The binder covered a patch on a bacterial DUF5615 domain-containing protein where an exposed strand ran beside a helical surface, mixing aromatic and valine side chains with lysines and arginines. All structures and changes in binding described here came from a computer model that assessed predicted interfaces, and none was measured.

Target sequence: MSIKFLLDENIPYALIDLLESRGFTVMHLKRIGKGGIRNGEVYEFAEKNKMWIITRDADFQNIKKFNTYNVAGIILIKLTLTKTDYLLKSLKRFLDKYNDKLSEKRLIIVEDYVVRVY

Starting binder sequence: QALSRKEALALAEEKIKEALGIQDVDEESILDFMLLEDGKERTLRITYRQDKKEKTLTIDISYQ

Here is the predicted structure of the unmutated complex.
Amino acid sequence: MSIKFLLDENIPYALIDLLESRGFTVMHLKRIGKGGIRNGEVYEFAEKNKMWIITRDADFQNIKKFNTYNVAGIILIKLTLTKTDYLLKSLKRFLDKYNDKLSEKRLIIVEDYVVRVY
Amino acid sequence: QALSRKEALALAEEKIKEALGIQDVDEESILDFMLLEDGKERTLRITYRQDKKEKTLTIDISYQ
Repeated sequence: MSIKFLLDENIPYALIDLLESRGFTVMHLKRIGKGGIRNGEVYEFAEKNKMWIITRDADFQNIKKFNTYNVAGIILIKLTLTKTDYLLKSLKRFLDKYNDKLSEKRLIIVEDYVVRVY
Repeated sequence: QALSRKEALALAEEKIKEALGIQDVDEESILDFMLLEDGKERTLRITYRQDKKEKTLTIDISYQ
């Protein structure tokens, strides 16, 4: 079963190409006309479509909300650099090394050299 | 409990030395690494170059 990703509006479009090249289905909130929707609406959309949310918004690390919605999972980006190339490199590293962590509903925080799974 | 680049690299070097039984590791041979923290599980996965080949090393460091 192909994993589906929902990219928050602040995630660079270049990540779509990376994820699609890995065989994932990808939607980007801004591309589908849902830029600026509230976090609860992001949760609802991801739940309806059984998607992993990729976001930089720390509000998504709220474990009570995470447990409330039946989303596929969350990847929270907490990198020290905001450049697109750095984000791509960091996400590629995570996917290359810890792809098996996407098989279950998890809250995943990707830092520069550490991935934390809840 | 943020891990700095310097700390992460030092850990990777230490673990490569242990795994390969060698005294020195060229820092440029360490191509990529990422630490996993998942509950009590702590795993370090490293991509490094040895003899012009890229190799992967996976190390359980839960008791470090």

The first strand of this 64-residue minibinder paired with the target's backbone at Tyr113, Val115 and Val117. Each mutant was compared with the baseline, the best design up to that point.

The first mutant had phenylalanine in place of Met34, which had touched the target's Arg93, Phe94, Tyr98, Val114 and Val115. Predicted affinity was essentially unchanged. The ring reached Tyr113 but gave up Phe94, Val114 and a backbone hydrogen bond to Tyr98, apparently an even trade.

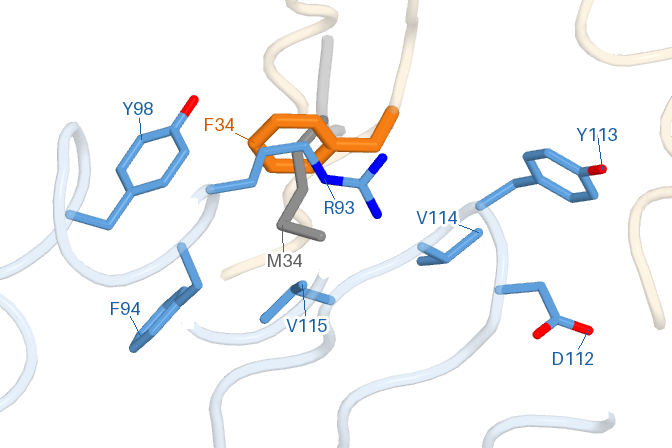
Phenylalanine (orange) in place of Met34 (gray), with target residues in blue, including Arg93, Tyr98 and Tyr113. Dashes in these pictures mark polar contacts in a single prediction; only those that persist from model to model count as bonds in the text.

Next came glutamine in place of both Leu35 and Leu36. Leu35 had paired with the target's strand and touched Val114, while Leu36 had rested against the target's Tyr98, Lys101 and Val115. Predicted affinity decreased sharply, and the model could not place the binder reliably. Two polar amides probably suited this greasy stretch poorly, though neither could be blamed alone.

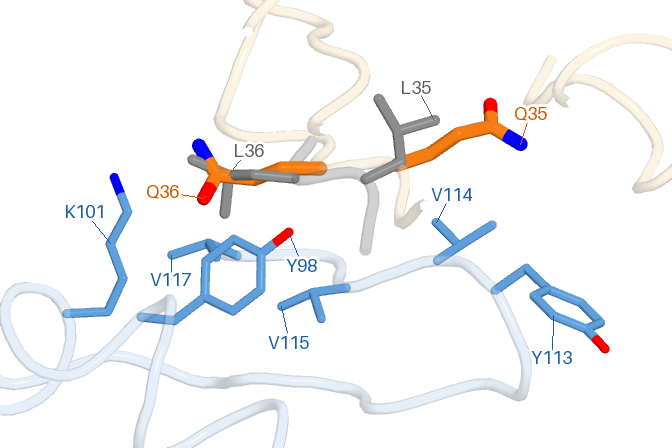
Glutamine in place of Leu35 and Leu36, with target Tyr98, Val114 and Val115.

Tyrosine in place of Met34 was combined with glutamate in place of Leu36, altering two residues that had shared the target's Tyr98 and Val115. The pair was expected to hurt. The tyrosine hydrogen-bonded to the target's backbone at Glu111 and Val114, and the glutamate formed a salt bridge with Lys101, but the binder's Glu41 lost its own bridge to that lysine. The new bonds may not have repaid the cost of partly burying polar groups.

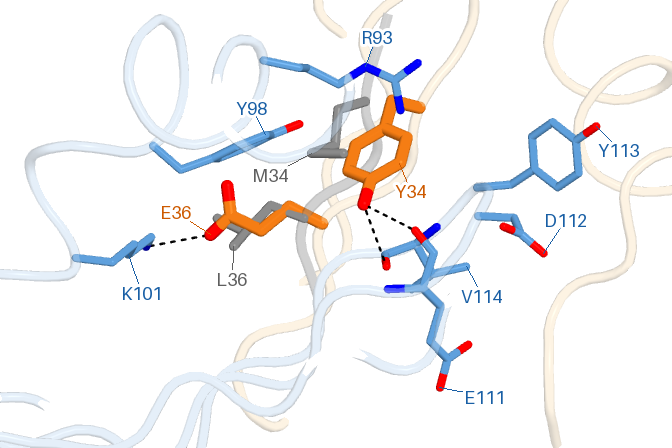
Tyrosine in place of Met34 and glutamate in place of Leu36, with target Tyr98, Lys101 and Glu111.

Another mutant put asparagine in place of Asp38, which had formed salt bridges with the target's Lys101 and Arg106 and touched Val117. Predicted affinity decreased. Only the Val117 contact survived, and the binder's Glu41 also let go of Lys101. Since the two side chains are nearly the same shape, the missing charge was the likely cause.

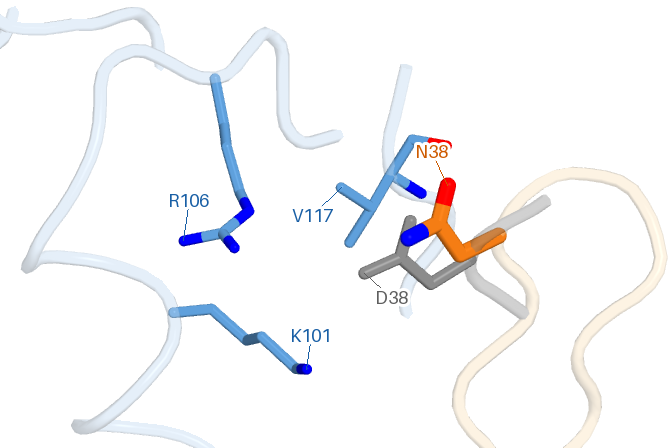
Asparagine in place of Asp38, with target Lys101, Arg106 and Val117.

Asparagine in place of Phe33 came with methionine in place of Leu36. The ring had lain against the target's Tyr113, and the leucine against Tyr98, Lys101 and Val115. These edits left predicted affinity about level. The asparagine only grazed the target, while the methionine kept Tyr98 and Lys101, suggesting that the ring was dispensable here and another nonpolar residue could serve at 36.

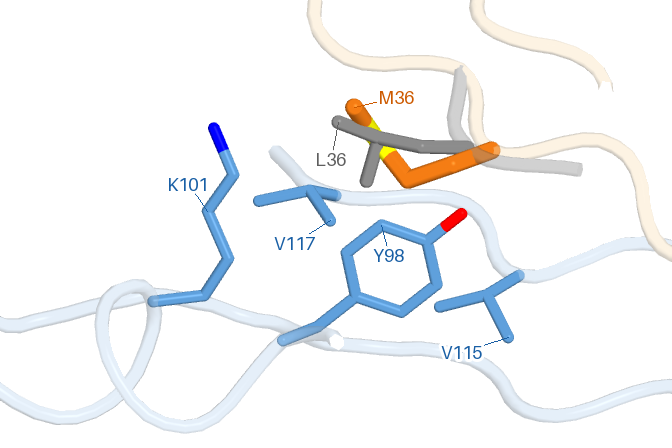
Methionine in place of Leu36, with target Tyr98, Lys101 and Val115.

Lysine in place of Leu36 and arginine in place of Glu41 changed two neighbors of the target's Lys101, one a nonpolar contact and the other a salt-bridge partner. A large decrease in predicted affinity followed, with no dependable binding arrangement. Two added positive charges would plausibly be repelled by this basic surface.

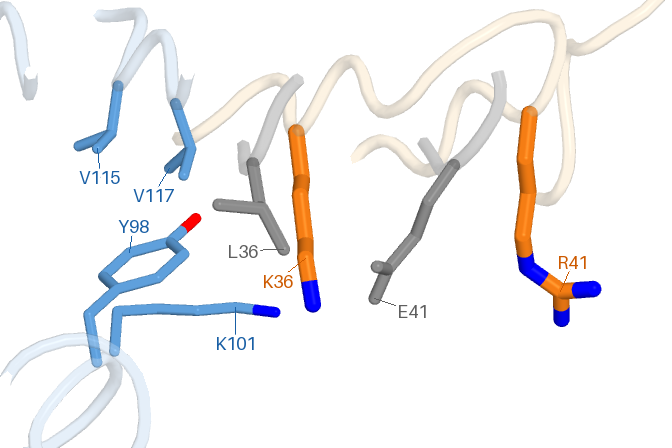
Lysine in place of Leu36 and arginine in place of Glu41, with target Tyr98 and Lys101.

Glutamate in place of Leu36 returned, now with serine in place of Thr58. The leucine had covered the target's Tyr98, Lys101 and Val115, whereas the threonine had no lasting contact. Predicted affinity went down. The glutamate bridged to Lys101 but lost Val115, and the binder's Met34 slipped off Phe94. With the serine making no steady contact, lost nonpolar packing at 36 seemed the likelier cause.

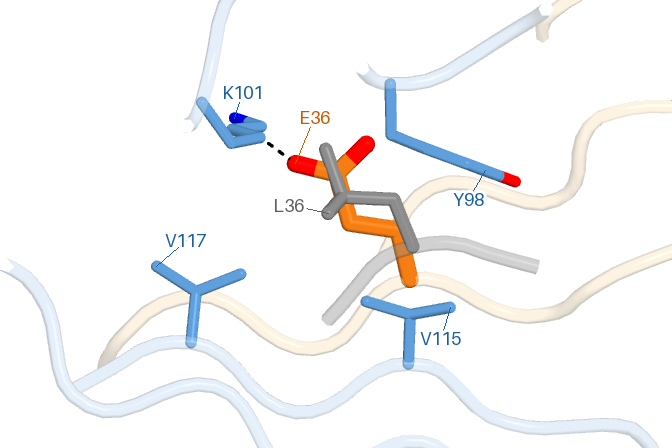
Glutamate in place of Leu36, with target Tyr98, Lys101 and Val115.

Phenylalanine in place of Met34 was then paired with valine in place of Leu36, at the two sites flanking the target's Tyr98 and Val115. Predicted affinity increased, and this mutant became the baseline. The ring met the target's Arg93, Tyr98 and Tyr113, while the valine settled against Phe94 and Tyr98. Phenylalanine alone had been neutral, so the gain probably needed the valine, whose compact, branched shape favors strands and may have accommodated the ring.

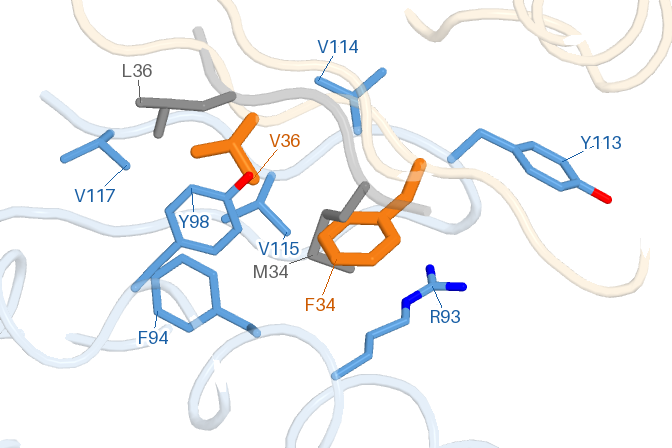
Phenylalanine in place of Met34 and valine in place of Leu36, with target Phe94, Tyr98 and Tyr113.

The next edit was asparagine in place of Arg45, which in the new baseline leaned on the target's Lys97. It was expected to help and was carried forward. The asparagine hydrogen-bonded to Lys97 and Tyr98 and lay against the latter's ring, and the binder's Thr58 gained a hydrogen bond to Lys97. A short, neutral amide presumably suited the lysine better than another positive charge.

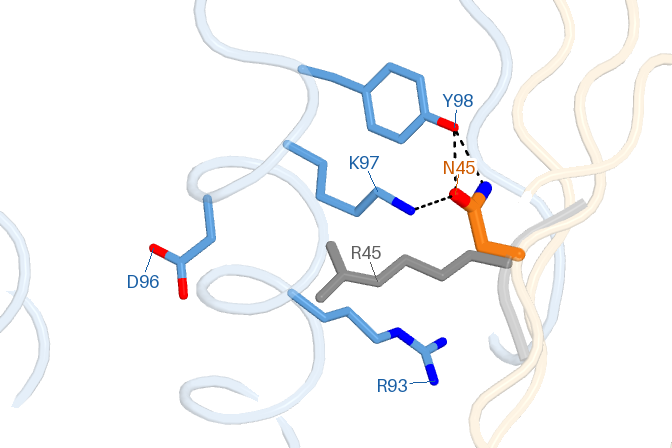
Asparagine in place of Arg45, with target Lys97 and Tyr98.

Glutamate in place of Asp38 lengthened the acid that bridged to the target's Lys101 and Arg106. Predicted affinity held steady. Both bridges and the Val117 contact persisted, suggesting that charge mattered more than reach.

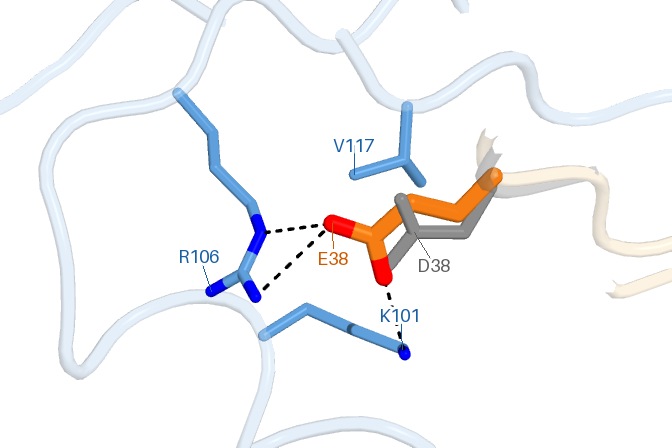
Glutamate in place of Asp38, with target Lys101, Arg106 and Val117.

In the binder's helix, lysine in place of Arg5 altered a contact with the target's Tyr113. The model predicted no real difference in affinity. Lysine touched the same ring, as a similarly long, positive side chain might.

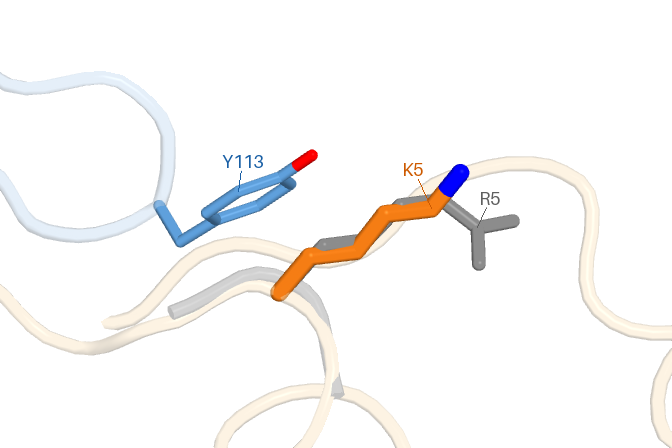
Lysine in place of Arg5, with target Tyr113.

Aspartate in place of Leu35 was tried with asparagine in place of Glu37. Both old residues had paired with the target's strand and touched Val114, and Glu37 had also bridged to Arg116. Predicted affinity decreased steeply. The backbone pairing survived, but the asparagine lost the salt bridge and Val114, which now had an acid against it at 35. Either change could have been costly, and both new residues are poor strand formers.

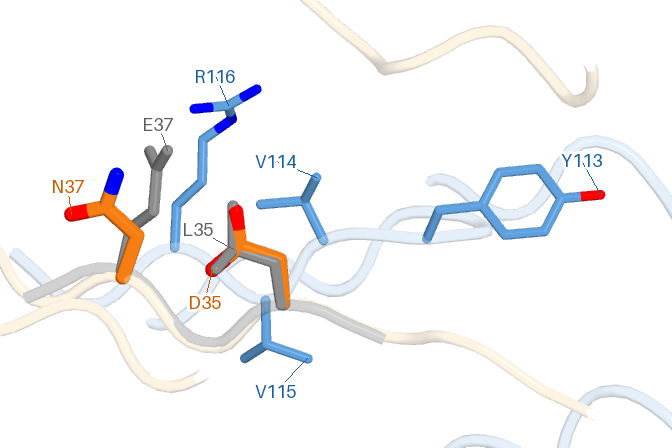
Aspartate in place of Leu35 and asparagine in place of Glu37, with target Val114 and Arg116.

Lysine in place of Arg5 was next joined by valine in place of Ala8, both at sites that had touched the target's Tyr113. Predicted affinity rose, making this the baseline. Neither new residue held a steady target contact. The binder's Thr43 came to rest on Tyr98, while its Gln1 and Leu3 loosened their hold and Asn45 lost its bond to Lys97. The lysine alone had been neutral, pointing to the valine or the combination, but the contacts did not explain the gain.

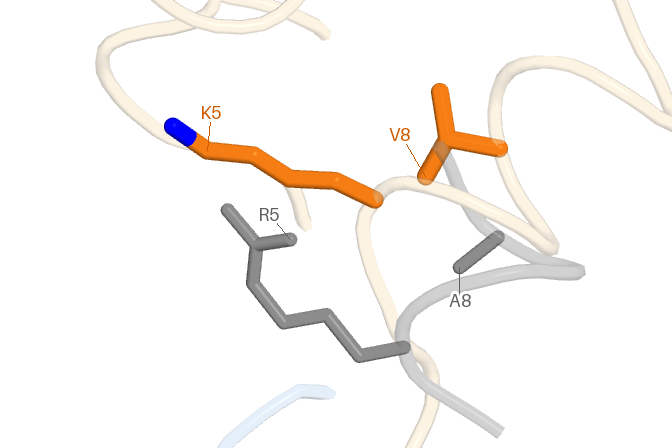
Lysine in place of Arg5 and valine in place of Ala8, with the old binder laid onto the new pose and no target residue near enough to draw.

On this baseline, glutamate in place of Asp38 revisited the partner of the target's Lys101 and Arg106. Again predicted affinity hardly moved. The longer acid kept both salt bridges, and aspartate stayed in the design.

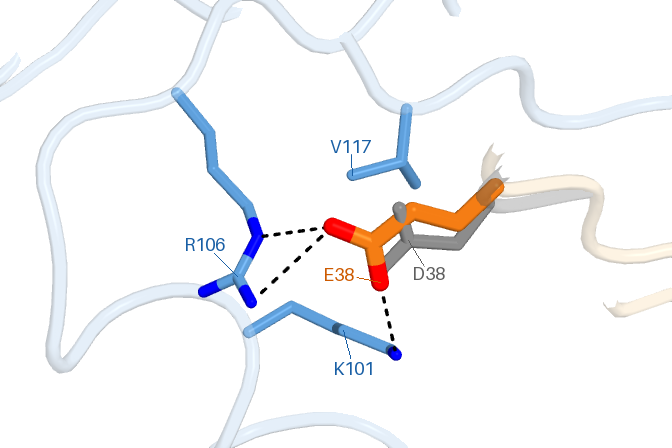
Glutamate in place of Asp38, beside target Lys101, Arg106 and Val117.

Proline in place of Leu3 changed a loop residue that by now only brushed the target's Tyr113 and Val114. The edit was expected to hurt. Proline lay against Val114, and the binder's Gln1 and Lys5 regained contact with the target. Those additions did not account for the loss, though proline may have constrained the loop unfavorably.

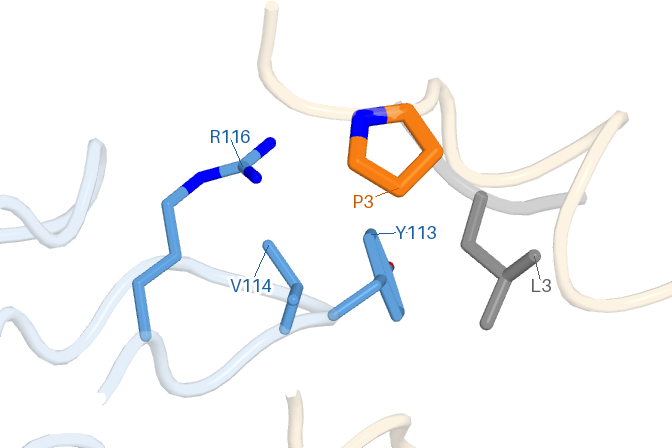
Proline in place of Leu3, with target Tyr113, Val114 and Arg116.

Proline in place of Leu3, at the fringe of the target's Val114, was also tested with histidine in place of Gln50, which had no regular target partner. Predicted affinity decreased here too. Proline touched Val114 and histidine found no partner, while the binder's Phe34 lost Phe94 and its Thr43 lost Tyr98. Given its effect alone, the proline was probably enough to explain this.

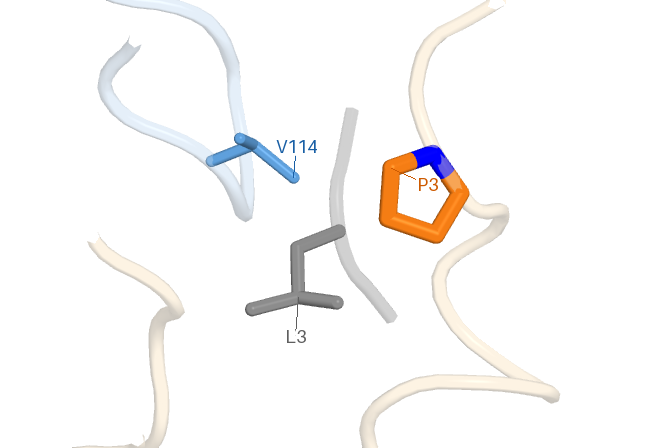
Proline in place of Leu3, with target Val114 and the old binder laid onto the new pose.

Phenylalanine in place of Leu35 enlarged a residue whose backbone bonded to the target's Tyr113 and Val115. The result was a decrease in predicted affinity. Those bonds held and the ring reached Val114, but the binder's Thr43 traded its packing against Tyr98 for a hydrogen bond. The bulkier side chain may have shifted how the sheet sat on the target.

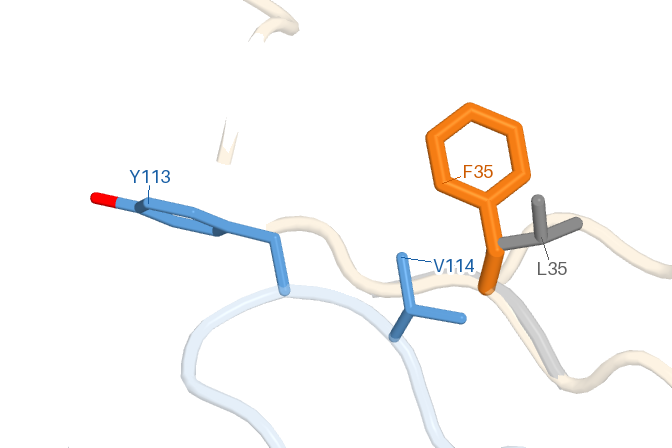
Phenylalanine in place of Leu35, with target Tyr113 and Val114.

Tyrosine in place of Glu41 changed a salt-bridge partner of the target's Lys101. Predicted affinity fell. The tyrosine made no consistent target contact, so the lost charge pair was the likely reason.

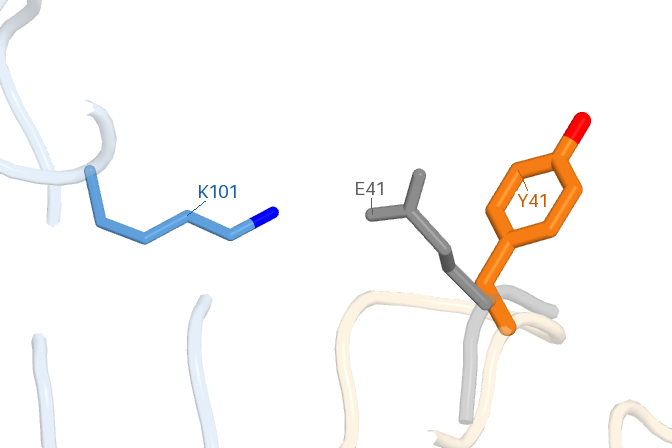
Tyrosine in place of Glu41, with target Lys101.

The best design overall carried Lys5, Val8, Phe34, Val36 and Asn45. Its predicted affinity was far higher than that of the starting binder, and its interface was modelled with confidence.

Final binder sequence: QALSKKEVLALAEEKIKEALGIQDVDEESILDFFLVEDGKERTLNITYRQDKKEKTLTIDISYQ

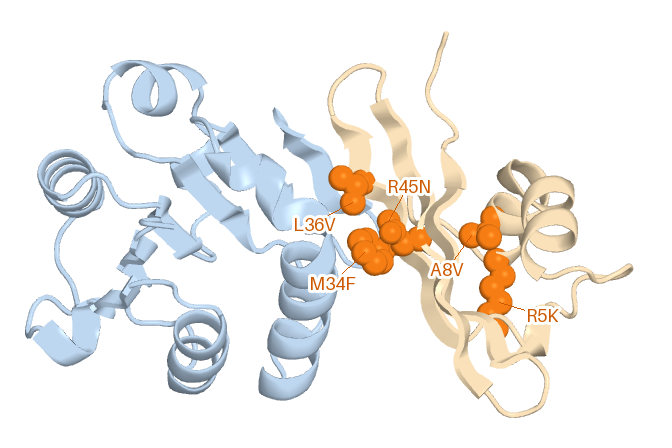
The final complex, with the target pale blue, the binder pale orange and side chains that differ from the start as orange spheres.

For this target, the predictions favored a binder strand that paired through positions 35 and 37 with the target's Tyr113, Val115 and Val117, with leucine preferred at 35. Beside it they favored nonpolar side chains against the target's Phe94 and Tyr98, best supplied by Phe34 with Val36. Acids belonged around that core: aspartate or glutamate at 38 for the target's Lys101 and Arg106, glutamate at 41 for Lys101, and probably the retained Glu37 and Asp32 for Arg116 and for Lys89 and Arg93. A neutral amide at 45 did better than arginine near the target's Lys97 and Tyr98, and valine at 8 appeared useful alongside Lys5, for unclear reasons. The predictions argued against proline at 3, a bulky ring at 35 and removing the acids at 38 or 41. Every mutant with a polar or charged residue at 35 or 36 also fared worse, even when it gained a salt bridge, although each carried a second edit.